The target is a peptidase from Nitrososphaeria. The binding site spans several strands and their neighbouring loops, where exposed phenylalanines lie among acidic and basic side chains.

Target sequence: MYTIGNQDYWITVGSMNEPVYVDDKSGAETFIRMADPANPLDRNANGTKMIDGLEKTLKFEISAGDKKKILEIEPAFNDPGHYEAVFYPTIETTYNYRLFGTINNVSLSLDFQCSTAEGEGNQDNSTKQISEGVTQKAQRGAFGCITARTDASFPEPYLSNNEIVKMINQTGNSSSN

Starting design, a 72-residue minibinder: SFEELEKEMRKEYEEFVKKYGVNPKLLKIFNKELEKFLKIMRKMSPEWSPAKIREEFDKLLRKLRYDVDLNQ

Structure prediction before any mutation:
């Protein structure tokens, strides 16, 4: 939960298709609710508001290793407060989704990293100021990192596009030698 | 058929509720969300593939999972 300006928000970030397999369609997704001021600790209180229109002021920056890419977000079908940015992960590594832009004219930049941990995820219940006008009150959750397809492949082992390119380069290099 | 797909989705939903020990307060909210979802998907079923409907159901379960994690 985050205090942005003088209002509390429930912000959740994760991957659209879990388990997320290499080369499959995925995406960064976020759910944003303004907490009920009368009952802010109840995420489902009657005064909780799903926030529409944030695709106009928020974006995702996805990163893996030293590579980064900014994605526009789109509202999910018939689900107020839900936003998606589709992408195809091509390597099995740790991904970071940075949700950035403005909410109520307050600038924010929030980092959410995938976890390979067996269900633990990131837990930070400390209150800390992230930036001017943005305070983290609790951080919870994990989303799974990208998974190899080999365990689910049949009858032949799936080779990722990156693995195929490596094999092609090795064959070409060997032939050159 | 959509009726077969609905049966499968309801079974998976019941398994989700059991797996995460969804409390009675959340269960009431989640049951309403499921019925609203199924009504919309039935309306879309003549035009949407089973795979597309399944994709939307997986989004619903992820949303509900986040609510379980945040309300423990």
């Amino acid at each position: 939960m985050y205090t942005i300006g003088n209002q509390d928000y429930w912000i959740t970030v994760g991957s659209m298709n879990e388990p997320v397999y290499v080369d499959d369609k995925s995406g960064a997704e976020t759910f944003i609710r303004m907490a009920d001021p009368a009952n802010p600790l109840d995420r489902n209180a009657n005064g909780t508001k799903m926030i529409d229109g944030l695709e106009k002021t928020l974006k995702f920056e996805i990163s893996a290793g030293d590579k980064k890419k900014i994605l526009e977000i789109e509202p999910a079908f018939n689900d107020p407060g839900h936003y998606e940015a589709v992408f195809y992960p091509t390597i099995e590594t740790t991904y970071n989704y940075r949700l950035f832009g403005t909410i109520n004219n307050v600038s924010l930049s929030l980092d959410f990293q995938c976890s390979t941990a067996e269900g633990e995820g990131n837990q930070d219940n400390s209150t800390k100021q992230i930036s001017e006008g943005v305070t983290q009150k609790a951080q919870r959750g994990a989303f799974g990192c990208i998974t190899a397809r080999t365990d689910a492949s049949f009858p032949e082992p799936y080779l990722s596009n990156n693995e195929i390119v490596k094999m092609i380069n090795q064959t070409g290099n060997s032939s050159s030698n | 058929s959509f009726e077969e797909l609905e049966k499968e989705m309801r079974k998976e939903y019941e398994e989700f509720v059991k797996k995460y020990g969804v409390n009675p307060k959340l269960l009431k909210i989640f049951n309403k969300e499921l019925e609203k979802f199924l009504k919309i998907m039935r309306k879309m079923s003549p035009e949407w593939s089973p795979a597309k409907i399944r994709e939307e159901f997986d989004k619903l379960l992820r949303k509900l999972r986040y609510d379980v994690d945040l309300n423990q």

Every structure and outcome here reflects how a structure prediction model sees the interface, and none comes from the lab. The binder meets the site with helix 2, helix 3 and the loop between them. Each variant is made from the running best and compared with it.

## Position 69

What does D69F do near the end of helix 3?

The variant ranks better and becomes the running best. Asp69 has no steady partner, whereas Phe69 rests against the target's Gly119, and the binder's Leu70 gains a contact with target Thr12. Glycine leaves its backbone exposed, which may give the ring a surface to cover.

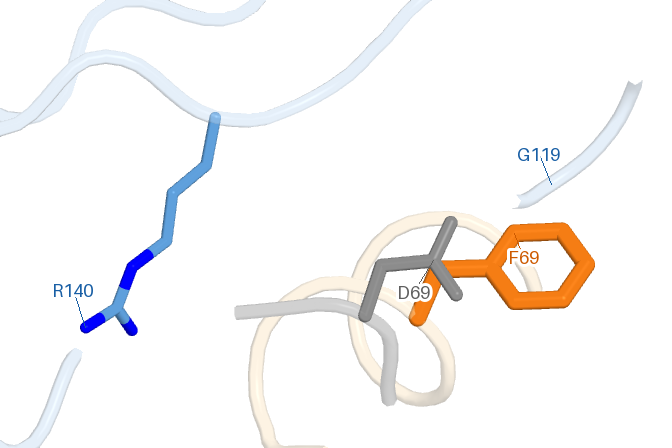
D69F near target Gly119 and Arg140, with the old side chain gray, the new one orange and target residues blue. Here and below, any dashes link polar atoms that lie close in one sampled model; some don't hold up in repeat predictions, and the text doesn't count them.

## Positions 26, 41 and 55

How do L26Y and M41Q in helix 2 fare with E55D in helix 3?

Predicted binding is sharply reduced, and the mutations are dropped. In the running best, Met41 lies against target Phe77, while Leu26 and Glu55 only graze target Asn44 and Lys25, respectively. The variant cannot be placed reliably. Polar glutamine may suit Phe77 poorly, but its effect is not isolated.

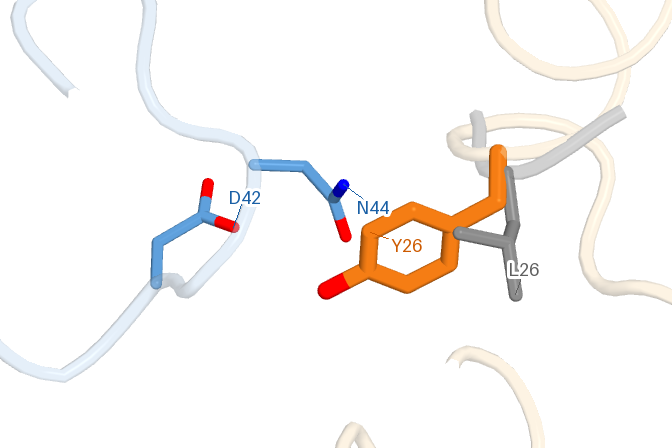
L26Y, overlaid on the earlier pose, beside target Asp42 and Asn44.

## Positions 44, 67 and 70

What happens with M44V in helix 2 plus D67N and L70D in helix 3?

This combination ranks worse and is set aside. Val44 loses methionine's contact with target Phe77. Neutral Asn67 trades salt bridges with target Arg33 and Arg43 for a hydrogen bond to target Asn44. Asp70 keeps leucine's neighbours, now hydrogen-bonding to target Thr12 and pairing with target Arg43 and Arg140, but these gains apparently fail to cover the losses.

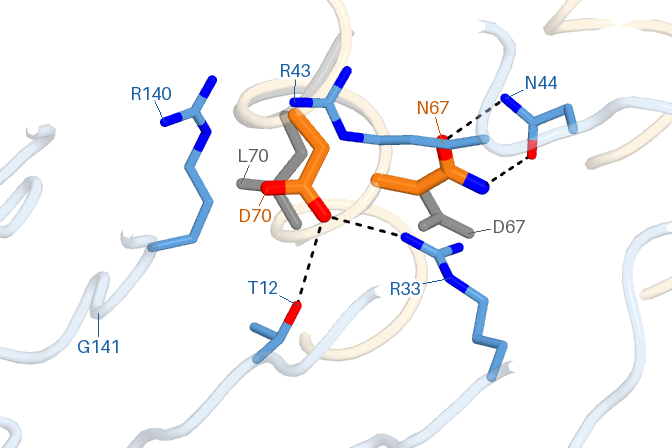
L70D and D67N among target Thr12, Arg33, Arg43, Asn44 and Arg140.

## Positions 48, 63 and 66

What about W48V in the loop, with K63I and Y66N in helix 3?

The set is predicted to be very damaging and is not kept. Beforehand, Trp48 touches target Phe77, Lys63 and Tyr66 both lean on target Phe31, and Lys63 pairs with target Asp79. The variant has no dependable placement, plausibly because aromatic surface and a charge disappear together.

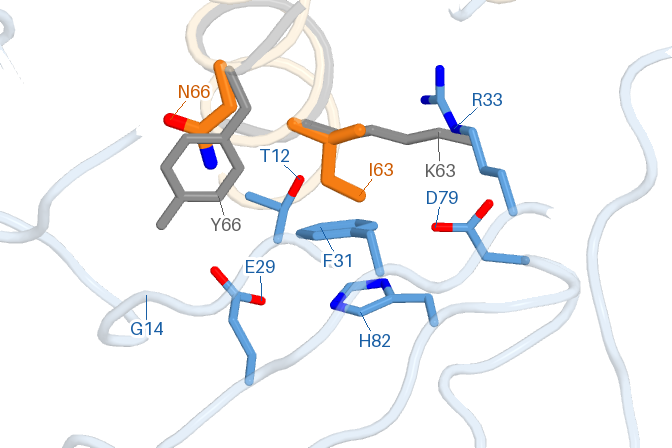
Y66N and K63I, overlaid on the earlier pose, near target Thr12, Glu29, Phe31 and Asp79.

## Position 62

Does R62Q in helix 3 help or hurt?

It is expected to hurt, so Arg62 stays. Arginine lies against target Met16 and forms a salt bridge with target Glu29. Glutamine instead touches target Glu18 and hydrogen-bonds to the backbone of target Ser15, which seems a poor exchange in this design.

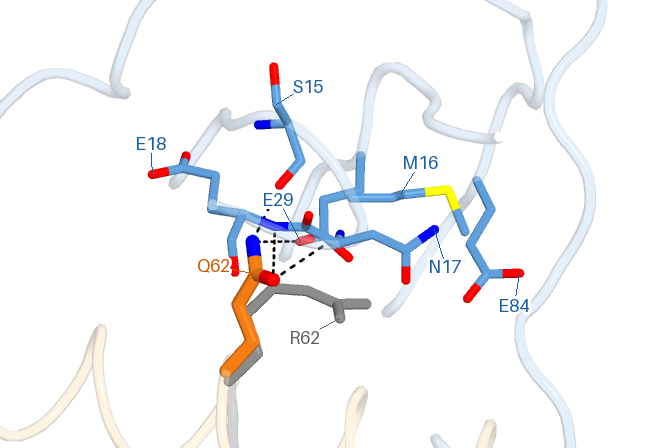
R62Q with target Ser15, Met16, Glu18 and Glu29.

## Positions 26, 62 and 69

How does L26I in helix 2 combine with R62Y and F69L in helix 3?

The variant ranks far worse and is discarded. Its position on the target is uncertain. Tyrosine cannot reproduce Arg62's salt bridge with target Glu29, although altering Phe69's contact with target Gly119 or Leu26's light touch on target Asn44 could also matter.

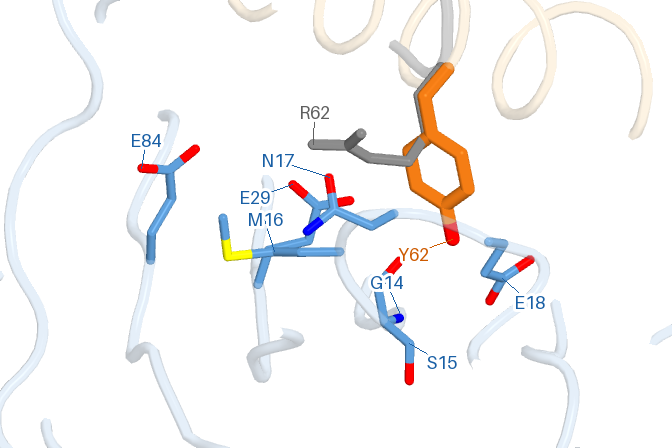
R62Y, overlaid on the earlier pose, near target Met16, Glu18 and Glu29.

## Positions 48 and 63

What follows from W48Y in the loop and K63T in helix 3?

Predicted binding is greatly reduced, and the running best stands. No trustworthy arrangement of the complex emerges. Tyrosine offers target Phe77 a smaller ring than Trp48 does, while short, neutral threonine probably cannot replace Lys63 across target Phe31 and Asp79. Either mutation could be responsible.

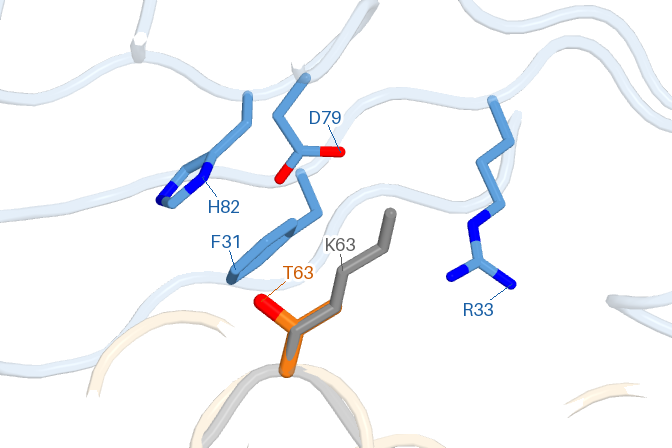
K63T, overlaid on the earlier pose, beside target Phe31 and Asp79.

## Positions 26 and 40

What do L26K and I40L do in helix 2?

They are expected to hurt badly, and neither is retained. Ile40 sits against target Phe77 and Asn78, while Leu26 hardly reaches target Asn44. The variant's contacts cannot be read with confidence, and the old ones do not explain so large a drop.

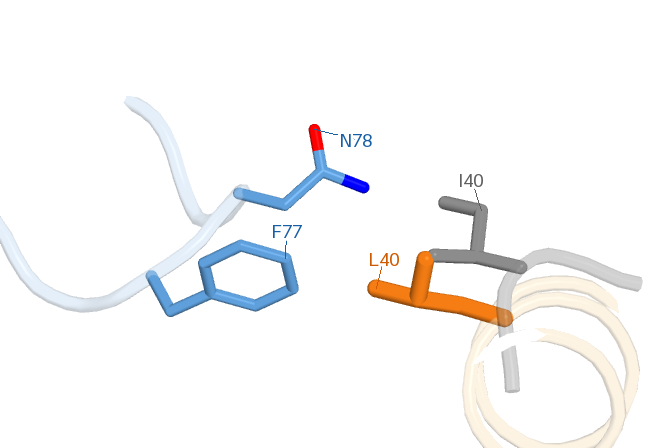
I40L next to target Phe77 and Asn78.

## Positions 25, 40 and 67

How do K25R and I40V in helix 2 fare with D67E in helix 3?

Predicted binding is improved, and all three carry forward. Arg25 keeps lysine's salt bridge with target Asp42 and adds a hydrogen bond to the backbone of target Asn44. Val40 still touches target Phe77, though here not Asn78. Glu67 preserves the bridges to target Arg33 and Arg43. Longer side chains of the same charge may reach their partners more easily, but no single mutation can be credited.

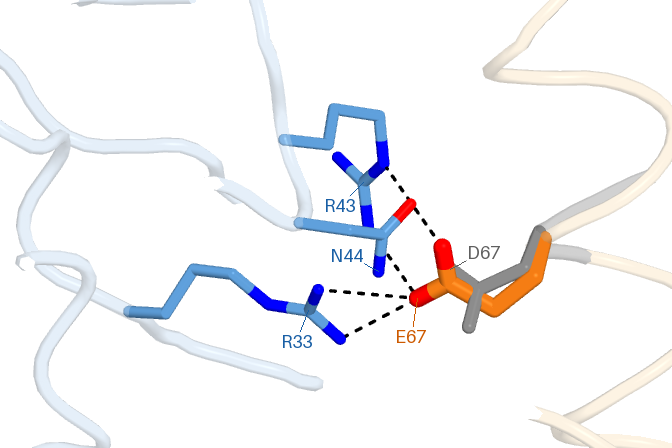
D67E facing target Arg33, Arg43 and Asn44.

## Positions 29, 41 and 59

What comes of I29T and M41F in helix 2 with K59R in helix 3?

This variant ranks far worse and is left behind. In the running best, Ile29 meets target Asn44, Met41 meets target Phe77, and Lys59 pairs with target Glu84. The new shapes may fit poorly even though charge is conserved, but without a reliable complex the cause stays open.

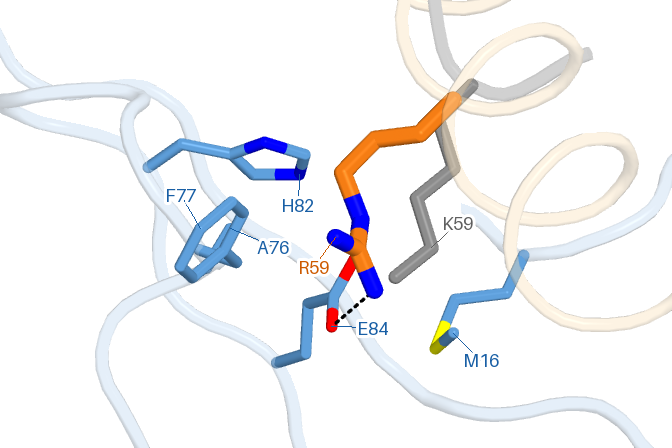
K59R near target Met16, His82 and Glu84.

## Position 66

What is the effect of Y66A in helix 3?

It is predicted to be severely damaging, so Tyr66 remains. The tyrosine covers target Thr12 and Phe31 and hydrogen-bonds to target Glu29. With only alanine's methyl group there, the binder finds no convincing placement, suggesting that the large side chain anchors helix 3 on the strands.

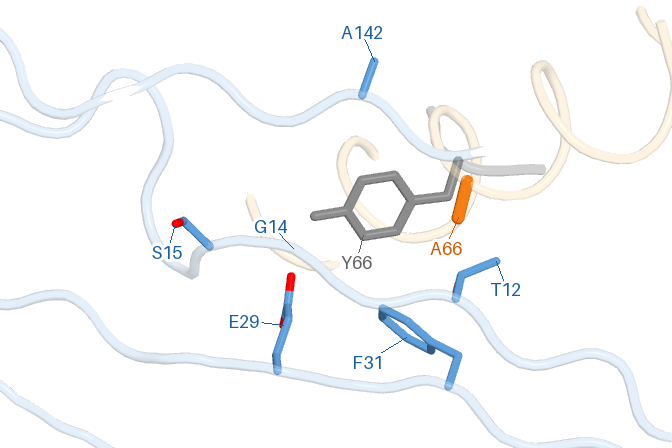
Y66A over target Thr12, Glu29 and Phe31.

## Positions 25 and 66

What if R25Q in helix 2 accompanies Y66I in helix 3?

The pair ranks worse and is not adopted. Gln25 loses arginine's links to target Asp42 and Asn44. Ile66 still contacts target Phe31 but gives up target Thr12 and Glu29. That remaining hydrophobic contact may explain why the setback is smaller than with alanine.

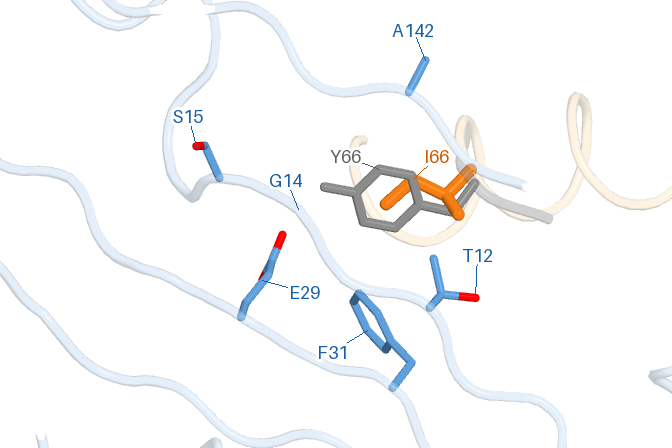
Y66I with target Thr12, Glu29 and Phe31.

## Positions 62, 63 and 65

How does helix 3 respond to R62Q, K63H and R65K?

Predicted binding is reduced steeply, leaving the running best in place. Arg62, Lys63 and Arg65 form salt bridges with target Glu29, Asp79 and Glu18, respectively. The variant's binding geometry is unresolved, but glutamine and mostly neutral histidine remove positive charge that probably suits these acids.

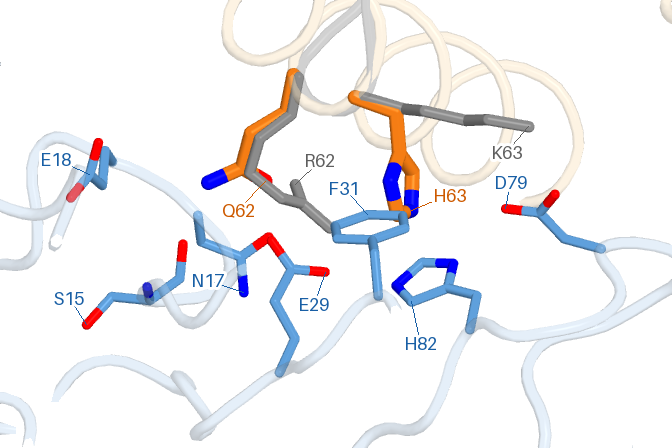
R62Q and K63H, overlaid on the earlier pose, near target Glu18, Glu29, Phe31 and Asp79.

## Positions 62 and 69

What happens when R62Q comes with F69R in helix 3?

Together they are predicted to be advantageous, giving a new running best. Gln62 leaves target Met16 and Glu29 to touch target Glu18 and hydrogen-bond to its backbone. Phe69 has no steady contact by this stage, whereas Arg69 forms a salt bridge with target Glu18 as the binder's Arg65 loses its own. The binder's Tyr66 also gains packing against target Gly14 and Glu29.

Since R62Q alone ranks worse in an earlier design, its effect seems to depend on its surroundings, perhaps on Arg69 restoring the helix's positive charge.

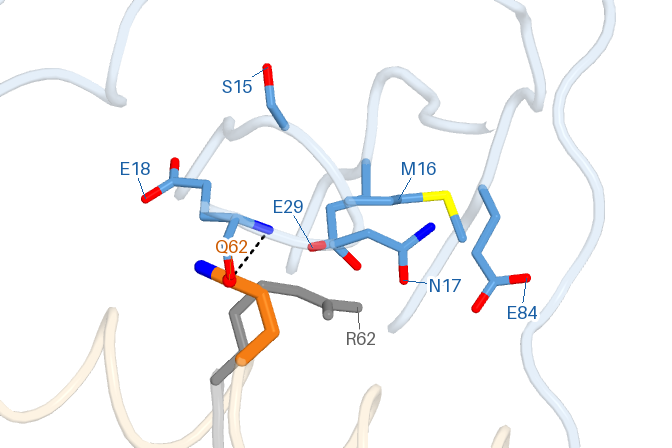
R62Q among target Met16, Glu18 and Glu29.

## Positions 25, 26 and 67

Where do R25E and L26A in helix 2, with E67I in helix 3, leave the design?

It ranks far worse, and the mutations are dropped. No clear docking arrangement is predicted. Glu25 would put a like charge near target Asp42, Arg25's partner, and Ile67 cannot take over the salt bridges with target Arg33 and Arg43. Both are plausible causes, and trimming Leu26, which only brushes target Asn44, may contribute.

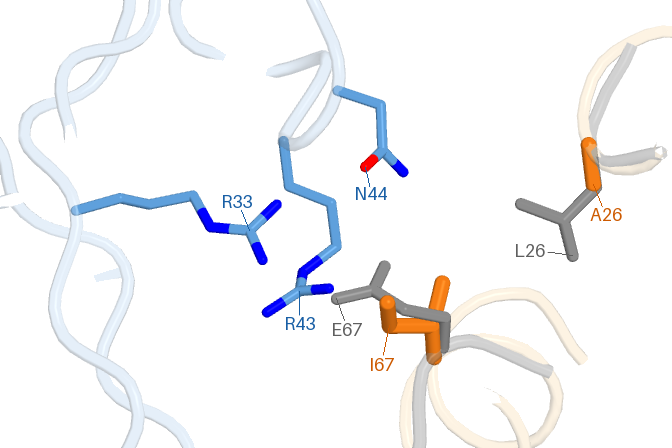
E67I and L26A, overlaid on the earlier pose, near target Arg33, Arg43 and Asn44.

## Position 67

What does E67Y in helix 3 do by itself?

It is expected to hurt greatly, so Glu67 is kept. Glutamate pairs with target Arg33 and Arg43 and hydrogen-bonds to target Asn44, while the tyrosine variant cannot be positioned with confidence. A bulky neutral ring probably suits neither the charge nor the space at this basic patch.

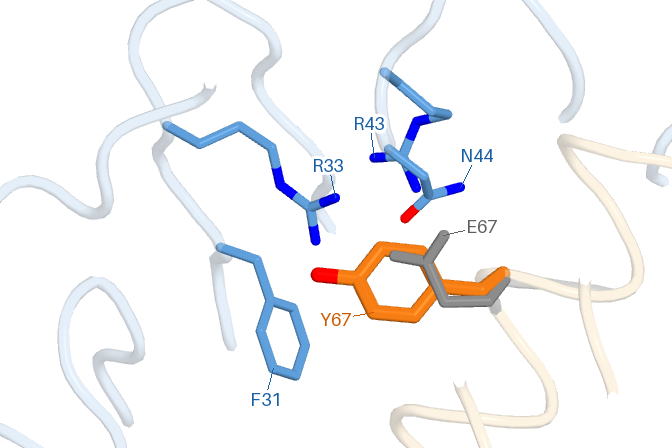
E67Y beside target Phe31, Arg33, Arg43 and Asn44.

## Position 71

How does N71L fare at the tip of helix 3?

Predicted binding is much reduced, and Asn71 stays. Asparagine rests on target Arg43 and hydrogen-bonds to target Asn44. Leucine is similar in size but lacks the amide, so losing that bond may be why the variant has no well-defined placement.

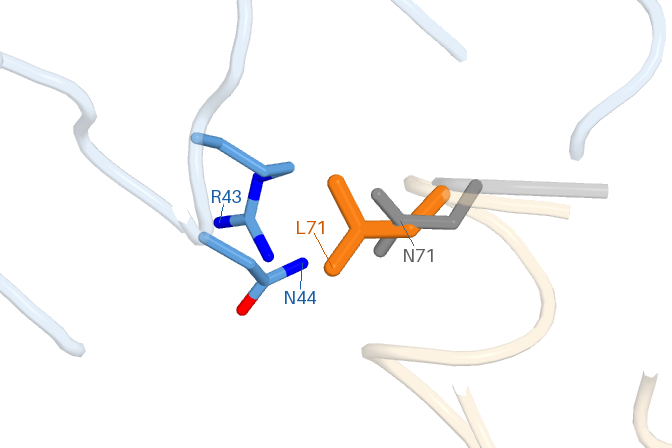
N71L next to target Arg43 and Asn44.

## The overall best

Which design comes out on top?

It is the variant that adds R62Q and F69R. It ranks far better than the start, has a confidently predicted interface, and differs from the start by K25R, I40V, R62Q, D67E and D69R.

Its sequence: SFEELEKEMRKEYEEFVKKYGVNPRLLKIFNKELEKFLKVMRKMSPEWSPAKIREEFDKLLQKLRYEVRLNQ

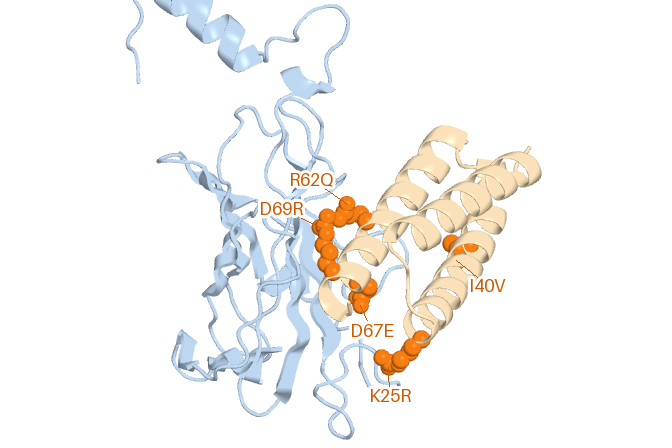
The whole final complex, with the target pale blue, the binder pale orange and side chains that differ from the start as orange spheres.

## Lessons for design

What does this target want from a binder?

The predictions favor an aromatic anchor surrounded by matched charges. Single mutations give the clearest evidence, supporting tyrosine at binder position 66 over target Thr12 and Phe31, an acid at 67 facing target Arg33 and Arg43, and asparagine at 71 beside target Asn44.

Less directly, they favor basic side chains at binder positions 25, 59, 63 and 69, opposite target Asp42, Glu84, Asp79 and Glu18, respectively. Glutamine at 62 comes out ahead only alongside Arg69, and otherwise arginine is preferred there. The best design also keeps its hydrophobic Val40, Met41, Met44 and Trp48 around target Phe77, and its Leu70 against target Thr12, Arg43 and Arg140.

The predictions argue against shrinking the binder's Tyr66, removing the charge at 67 or putting leucine at 71. Every variant replacing the binder's Leu26, Met41, Trp48 or Lys63 also ranks far worse, though always with other mutations present, so those warnings are less certain.